Side-chain choices for a nanobody against a CoA-binding domain-containing protein

The starting design was a nanobody that sat against its target, a CoA-binding domain-containing protein, using all three CDR loops and part of its framework. Every structure and binding change described here was predicted by computation, and none was observed in an experiment.

Target sequence: MMKNKKTLLLGATTKTDRYAFRAINALTQKGHTVIAIGQNAGEVAGVKIHTKAIPVKNIDTVTLYLNPTRQRDYYNYIIEAQPKRVIFNPGTENPELYQLLELNNIEAEVACTLVLLATNQY

Starting nanobody: QVQLQESGGGLVQAGGSLRLSCAASGFTSSWDYAGWYRQAPGKEREFVALIFFNDMTSYADSVKGRFTISRDNAKNTVYLQMNSLKPEDTAVYYCARADLDGQPLELYWGQGTQVTVSS

Folding the sequences together gives this model.
């Protein structure tokens, strides 16, 4: 098992064919604590999906399953969480947010969470 | 059956260049991810470079500016152009490819190709 990297996942869904759903399952299976925020309430692999930005602490990693337009609602939330990194999965790349992260000493990582987990690089 | 074969490794002097190739056979035409990784003796395998289906790329800090990942979809092949090689780049280089739509995720590895950089 990898070291627990407490993860804030934005763009959570219960739709089984979506990458975010698969990511919650894979993160949990690898022993990572997941806090999930999405548009619709639900539960995936024992992880409750919150429909509002709840208070968080000790976040190691934020992983994004939101397009750049939707990411704008979360800029302050992400910065306030002070993660070590933010992962931009395919289709979520956002240079505007990269600049904000750099100003706040947060690493921006262009990657795929599922591949990072499968290759033991998470 | 899916197989990945790396080629293009070898012995090169510091400051030199090599181009690695990763050709796929038996692979379906659908792929979303290709990556290069390396493993030096006594060390864990580490990330080098990636390319997504939309041609977005990312590089490890240690190789940024010196290495370039690219692809040729017609040949189902991914490349790693390695310039300004250093002795620290000595490792076995592995390609990995994934179909991100697979459930479970289908991750495939090549056999590896040795790169040795002499001072």
């Amino acid at each position: 098992m990898m070291k627990n990297k407490k993860t804030l996942l934005l763009g959570a869904t219960t739709k089984t064919d979506r990458y975010a759903f698969r990511a919650i399952n894979a993160l949990t299976q690898k022993g990572h604590t997941v806090i999930a925020i999405g548009q619709n309430a639900g539960e995936v692999a024992g992880v409750k999906i919150h429909t509002k930005a709840i208070p968080v602490k000790n976040i190691d990693t934020v992983t994004l399953y939101l397009n750049p337009t939707r990411q704008r609602d979360y800029y302050n939330y992400i910065i306030e969480a002070q993660p070590k990194r933010v992962i931009f999965n395919p289709g979520t790349e956002n240079p505007e947010l990269y600049q904000l992260l750099e100003l706040n000493n947060i690493e921006a990582e262009v990657a795929c969470t599922l591949v990072l987990l499968a290759t033991n690089q998470y | 059956q899916v197989q990945l074969q790396e080629s293009g490794g070898g012995l090169v002097q510091a400051g030199g260049s090599l181009r690695l190739s990763c050709a796929a056979s038996g692979f379906t035409s659908s792929w979303d991810y290709a990556g290069w990784y390396r493993q030096a003796p006594g060390k864990e395998r580490e990330f080098v470079a990636l390319i997504f289906f939309n041609d977005m790329t990312s590089y490890a800090d240690s190789v940024k500016g010196r290495f370039t990942i690219s692809r040729d979809n017609a040949k189902n092949t991914v490349y790693l152009q390695m310039n300004s090689l250093k002795p620290e780049d000595t490792a076995v280089y592995y390609c990995a490819r994934a179909d991100l739509d697979g459930q479970p995720l289908e991750l495939y590895w090549g056999q590896g190709t040795q790169v040795t950089v002499s001072s």

Numbering is sequential along each chain and follows no antibody scheme. In CDR1, Tyr33 rested on target Val115, while Phe52 of CDR2 covered target Pro90, Ala111 and Cys112. CDR3 hydrogen-bonded to target Tyr19 and Arg22 and lay along the target's helical residues Leu114, Ala118 and Thr119. The framework met target Thr119 and Gln121. Each round made one substitution in the template, meaning the best design so far.

Round 1 changed Trp31 to Asn in CDR1, and the predicted effect was much stronger binding. The tryptophan had no stable contact with the target, whereas asparagine hydrogen-bonded to target Tyr19. Trading a bulky, unengaged ring for a small amide with a partner probably explained the gain, even though binder Leu100 lost its packing on target Cys112. This variant became the template.

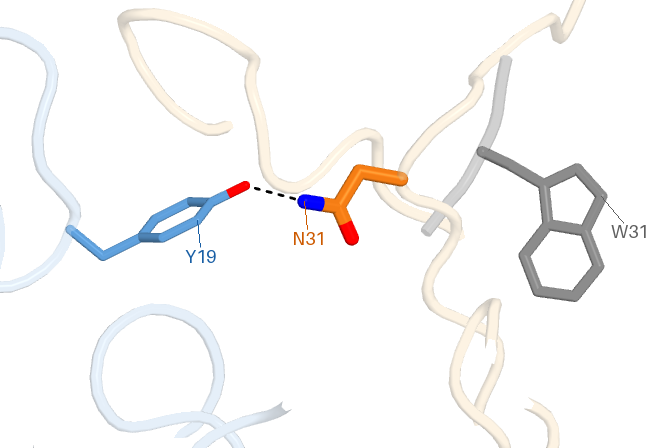
Trp31 to Asn near target Tyr19, with the old binder laid onto the new pose, the old side chain gray, the new one orange and the target residue blue. Throughout, dashed lines are the polar contacts of just the one model drawn; the text follows the consensus of the predictions, so the two can differ.

Round 2 was Leu105 to Ile in CDR3, and its predicted effect was strongly unfavorable for binding. Both isomers packed against target Leu114, so the contacts did not explain the drop. Isoleucine branches closer to the backbone, which may have suited the loop poorly. Leu105 stayed.

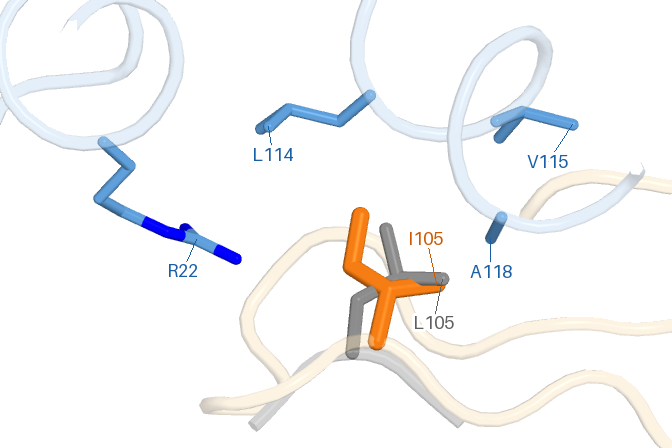
Leu105 to Ile, with target Arg22, Leu114, Val115 and Ala118.

When round 3 changed Leu50 to Thr in CDR2, binding was expected to be far poorer. Leucine had rested against target Ala111, but the variant could not be placed reliably on the target. The shorter, more polar threonine may have left a nonpolar spot uncovered. The template was unchanged.

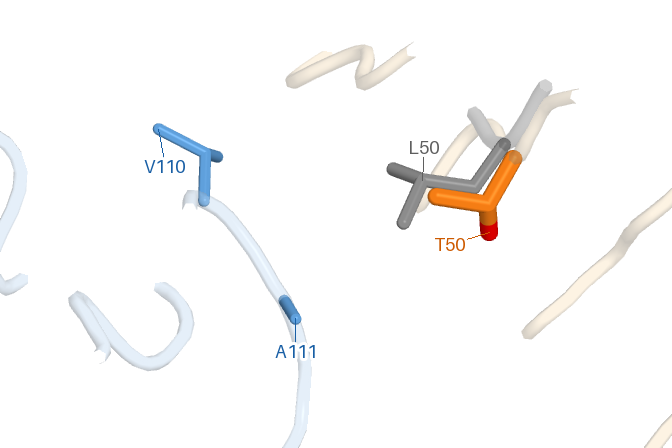
Leu50 to Thr beside target Val110 and Ala111.

With Leu50 to Trp in round 4, the binder was predicted to hold the target much less avidly. Again there was no dependable pose to compare with leucine's contact on target Ala111. Since a smaller and a much larger residue both fared badly, I inferred a need for a nonpolar side chain of about leucine's size. Leu50 was kept.

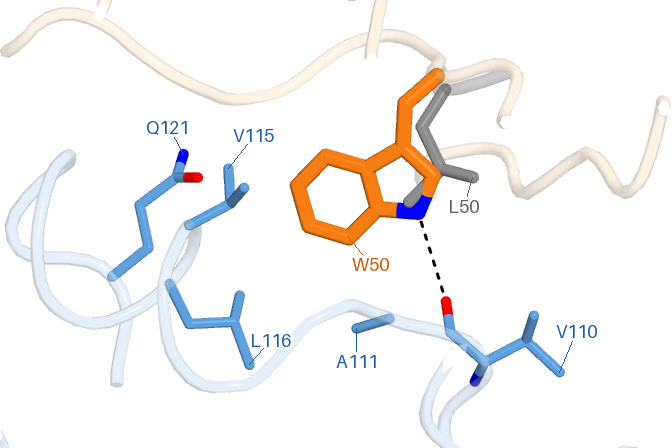
Leu50 to Trp, with target Val110, Ala111, Val115, Leu116 and Gln121.

If I had to sum up the prediction for round 5, Tyr33 to Asp in CDR1, it would be much worse. The tyrosine had lain against target Val115, and without it the binding geometry was uncertain. A short, charged carboxylate was presumably a poor replacement for a ring covering valine's methyl groups. Tyr33 remained.

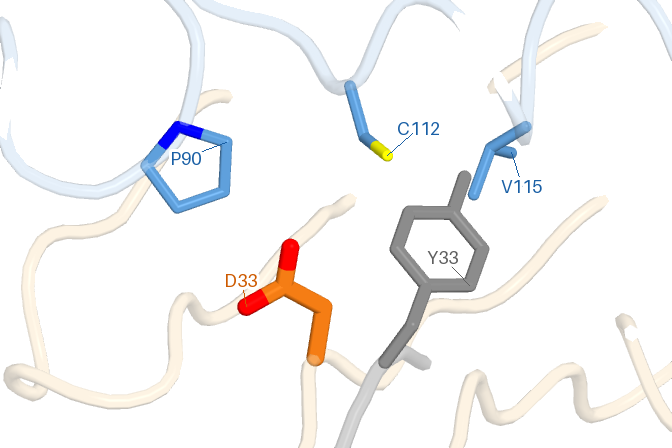
Tyr33 to Asp near target Pro90, Cys112 and Val115.

For the binder carrying Asp101 to Trp in CDR3, round 6, the computed association was disfavored relative to the template. Aspartate had hydrogen-bonded to target Tyr19. Tryptophan did too, while also packing against target Asp17, Arg18, Tyr19 and Arg22 and making a backbone hydrogen bond to that Arg22. Elsewhere, however, binder Tyr37 came off target Thr119, and binder Arg45 lost its backbone hydrogen bond to target Gln121. The large ring may have gained its local contacts by unseating the framework. Asp101 stayed.

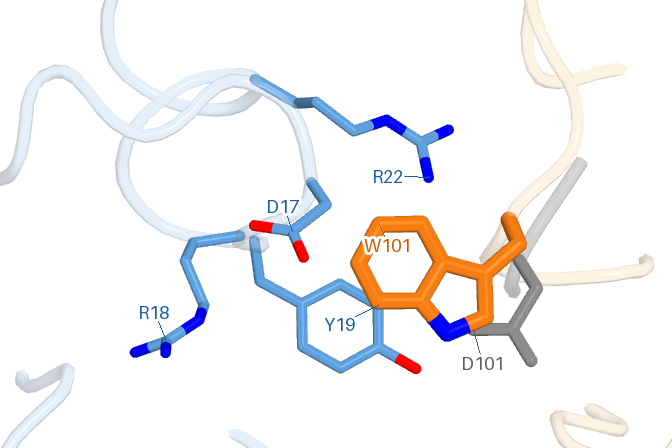
Asp101 to Trp among target Asp17, Arg18, Tyr19 and Arg22.

The expected effect of round 7, Leu107 to Val in CDR3, was stronger binding in the modelled complex. Leucine had touched target Ala118 and Thr119, while valine reached only Thr119, so the contacts offered no clear reason for the gain. Perhaps the compact side chain sat more comfortably against the helix. Val107 joined Asn31 in the template.

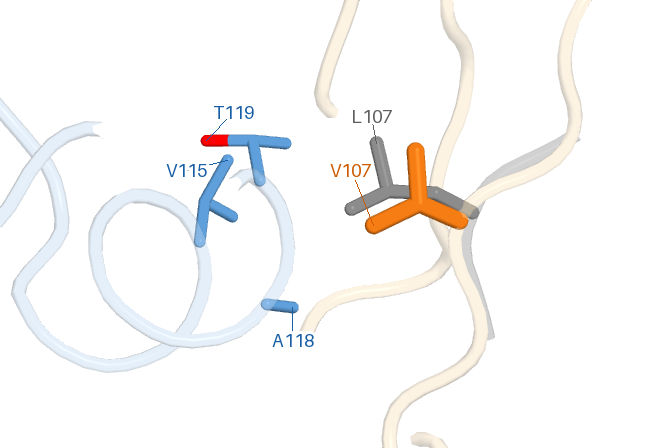
Leu107 to Val, with target Val115, Ala118 and Thr119.

Round 8 was Met56 to Val in CDR2, and its modelled effect was favorable for binding. Both residues leaned on target Glu93, leaving the cause open. One possibility is that valine, with fewer rotatable bonds, gave up less freedom to make the contact. Val56 was carried forward.

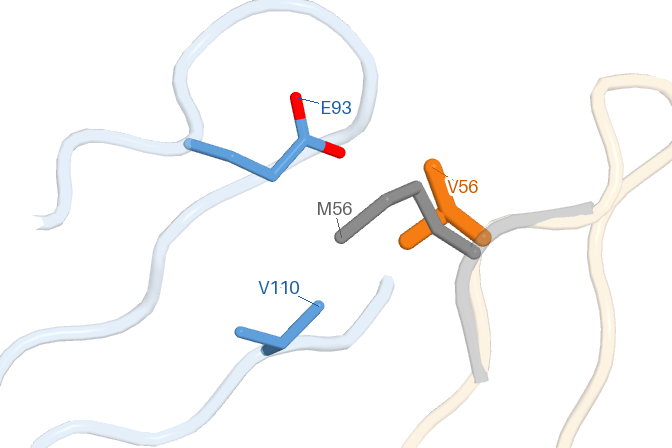
Met56 to Val beside target Glu93 and Val110.

When round 9 changed Leu100 to Glu in CDR3, binding was expected to be poorer. The backbone hydrogen bond to target Arg22 survived, and glutamate added packing against target Cys112. That contact may have been outweighed by the cost of stripping water from a charge in largely nonpolar surroundings. The template kept Leu100.

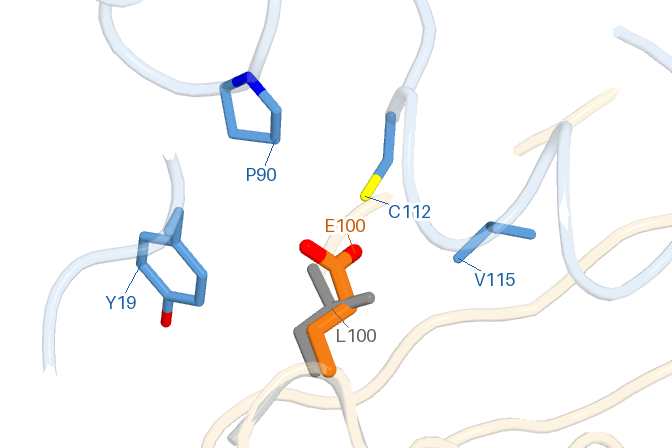
Leu100 to Glu, with target Tyr19, Pro90, Cys112 and Val115.

With Val56 to Asn in round 10, the nanobody was predicted to bind less avidly. Valine's packing on target Glu93 gave way to a hydrogen bond with the same residue. Such a bond competes with water, and here it was apparently worth less than a compact nonpolar contact. Val56 was retained.

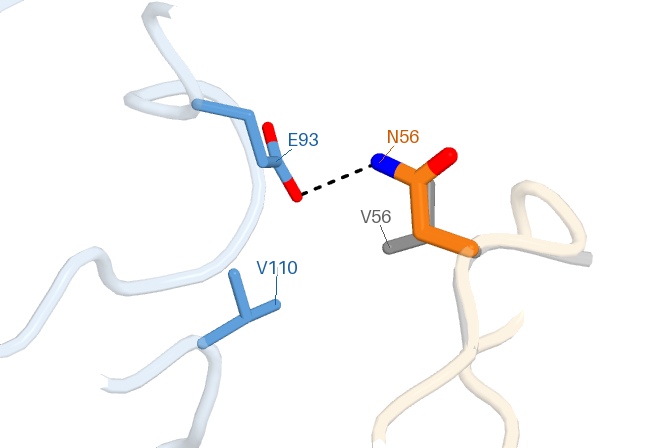
Val56 to Asn near target Glu93 and Val110.

In a word, the prediction for round 11, Gln103 to Thr in CDR3, was neutral. Threonine lay against target Arg22 as glutamine had, suggesting that the longer amide side chain offered nothing special. The template stayed as it was.

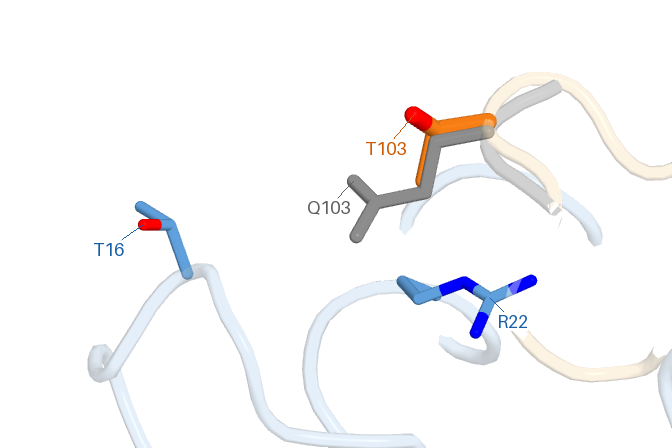
Gln103 to Thr, with target Thr16 and Arg22.

For the binder carrying Gln103 to Tyr in round 12, the computed association was about on par with the template. Tyrosine also rested on target Arg22. Aromatic rings can pair well with arginine, but the similar results for glutamine, threonine and tyrosine pointed to a tolerant position. Gln103 remained.

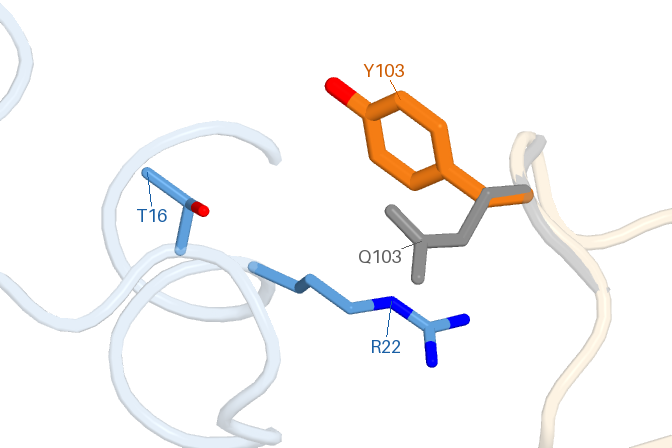
Gln103 to Tyr beside target Thr16 and Arg22.

Round 13 changed Phe52 to Thr in CDR2, and the predicted effect was much weaker binding. The phenyl ring had spanned target Pro90, Ala111 and Cys112, whereas threonine only grazed Pro90. Binder Leu100 picked up a contact with target Tyr19, but this seemingly could not make up for uncovering a broad nonpolar patch. Phe52 was kept.

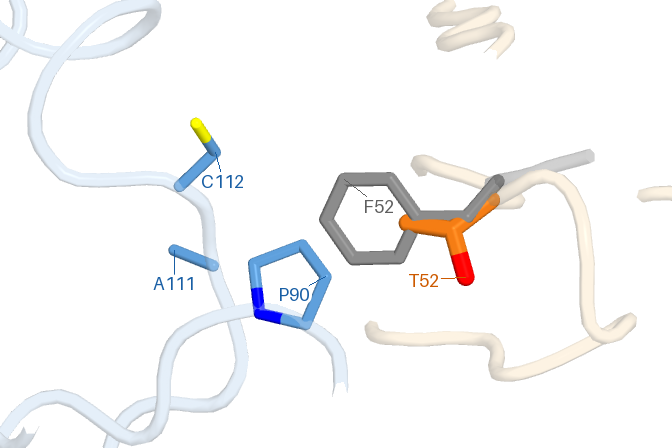
Phe52 to Thr, with target Pro90, Ala111 and Cys112.

Round 14 was Tyr33 to Asn, and its computed effect was strongly unfavorable for binding. With tyrosine no longer there to cover target Val115, no trustworthy pose emerged. Asparagine is uncharged, so the problem it shared with aspartate was probably the missing ring. Tyr33 stayed.

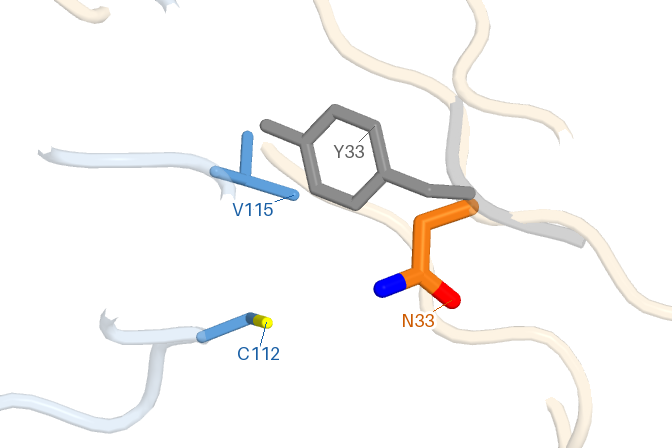
Tyr33 to Asn, with the variant laid onto the earlier design's pose near target Cys112 and Val115.

When round 15 changed Leu100 to Ile, binding was expected to be comparable. Isoleucine preserved the backbone hydrogen bond to target Arg22 and added packing on target Tyr19, Cys112 and Val115, while binder Val107 reached target Ala118. Why these extra contacts brought no clear benefit was not evident. The template kept Leu100.

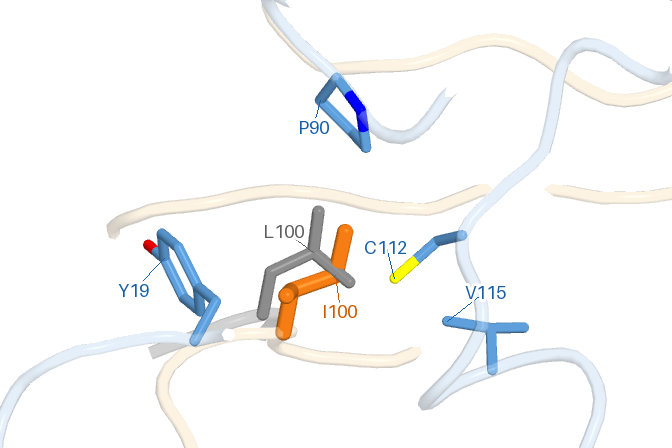
Leu100 to Ile among target Tyr19, Pro90, Cys112 and Val115.

The best design overall was the template from round 8, combining Trp31 to Asn, Leu107 to Val and Met56 to Val. It was predicted to bind far better than the start, with a confidently modelled interface.

Final nanobody: QVQLQESGGGLVQAGGSLRLSCAASGFTSSNDYAGWYRQAPGKEREFVALIFFNDVTSYADSVKGRFTISRDNAKNTVYLQMNSLKPEDTAVYYCARADLDGQPLEVYWGQGTQVTVSS

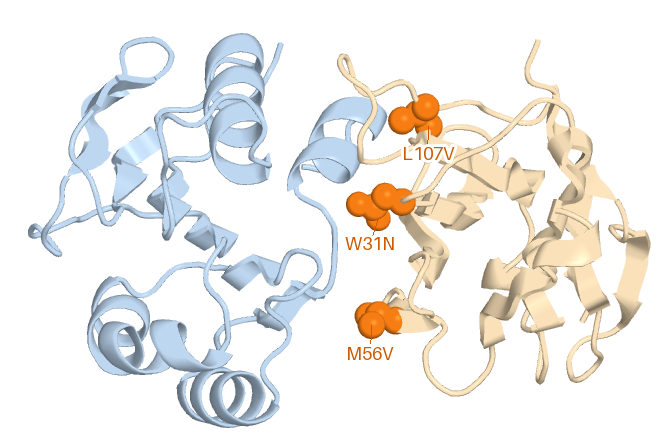
The whole final complex, with the target pale blue, the binder pale orange and the side chains of binder Asn31, Val56 and Val107 as orange spheres.

Against this target, the predictions favored a closely fitted nonpolar core: aromatic rings at binder positions 33 and 52, covering target Val115 and the Pro90, Ala111 and Cys112 patch, and leucines at 50 and 105, against target Ala111 and Leu114. Around that core they favored small hydrogen-bonding side chains at 31 and 101 for target Tyr19, and compact valines at 56 and 107. The best design also kept its CDR3 backbone bonds to target Arg22 and its framework contacts with target Thr119 and Gln121. Binder position 100 accepted leucine or isoleucine, and 103 tolerated both alternatives tried. The predictions argued against small polar residues in the core, isoleucine at 105, tryptophan at 31, 50 or 101, asparagine at 56 and glutamate at 100, even where the substitution added contacts.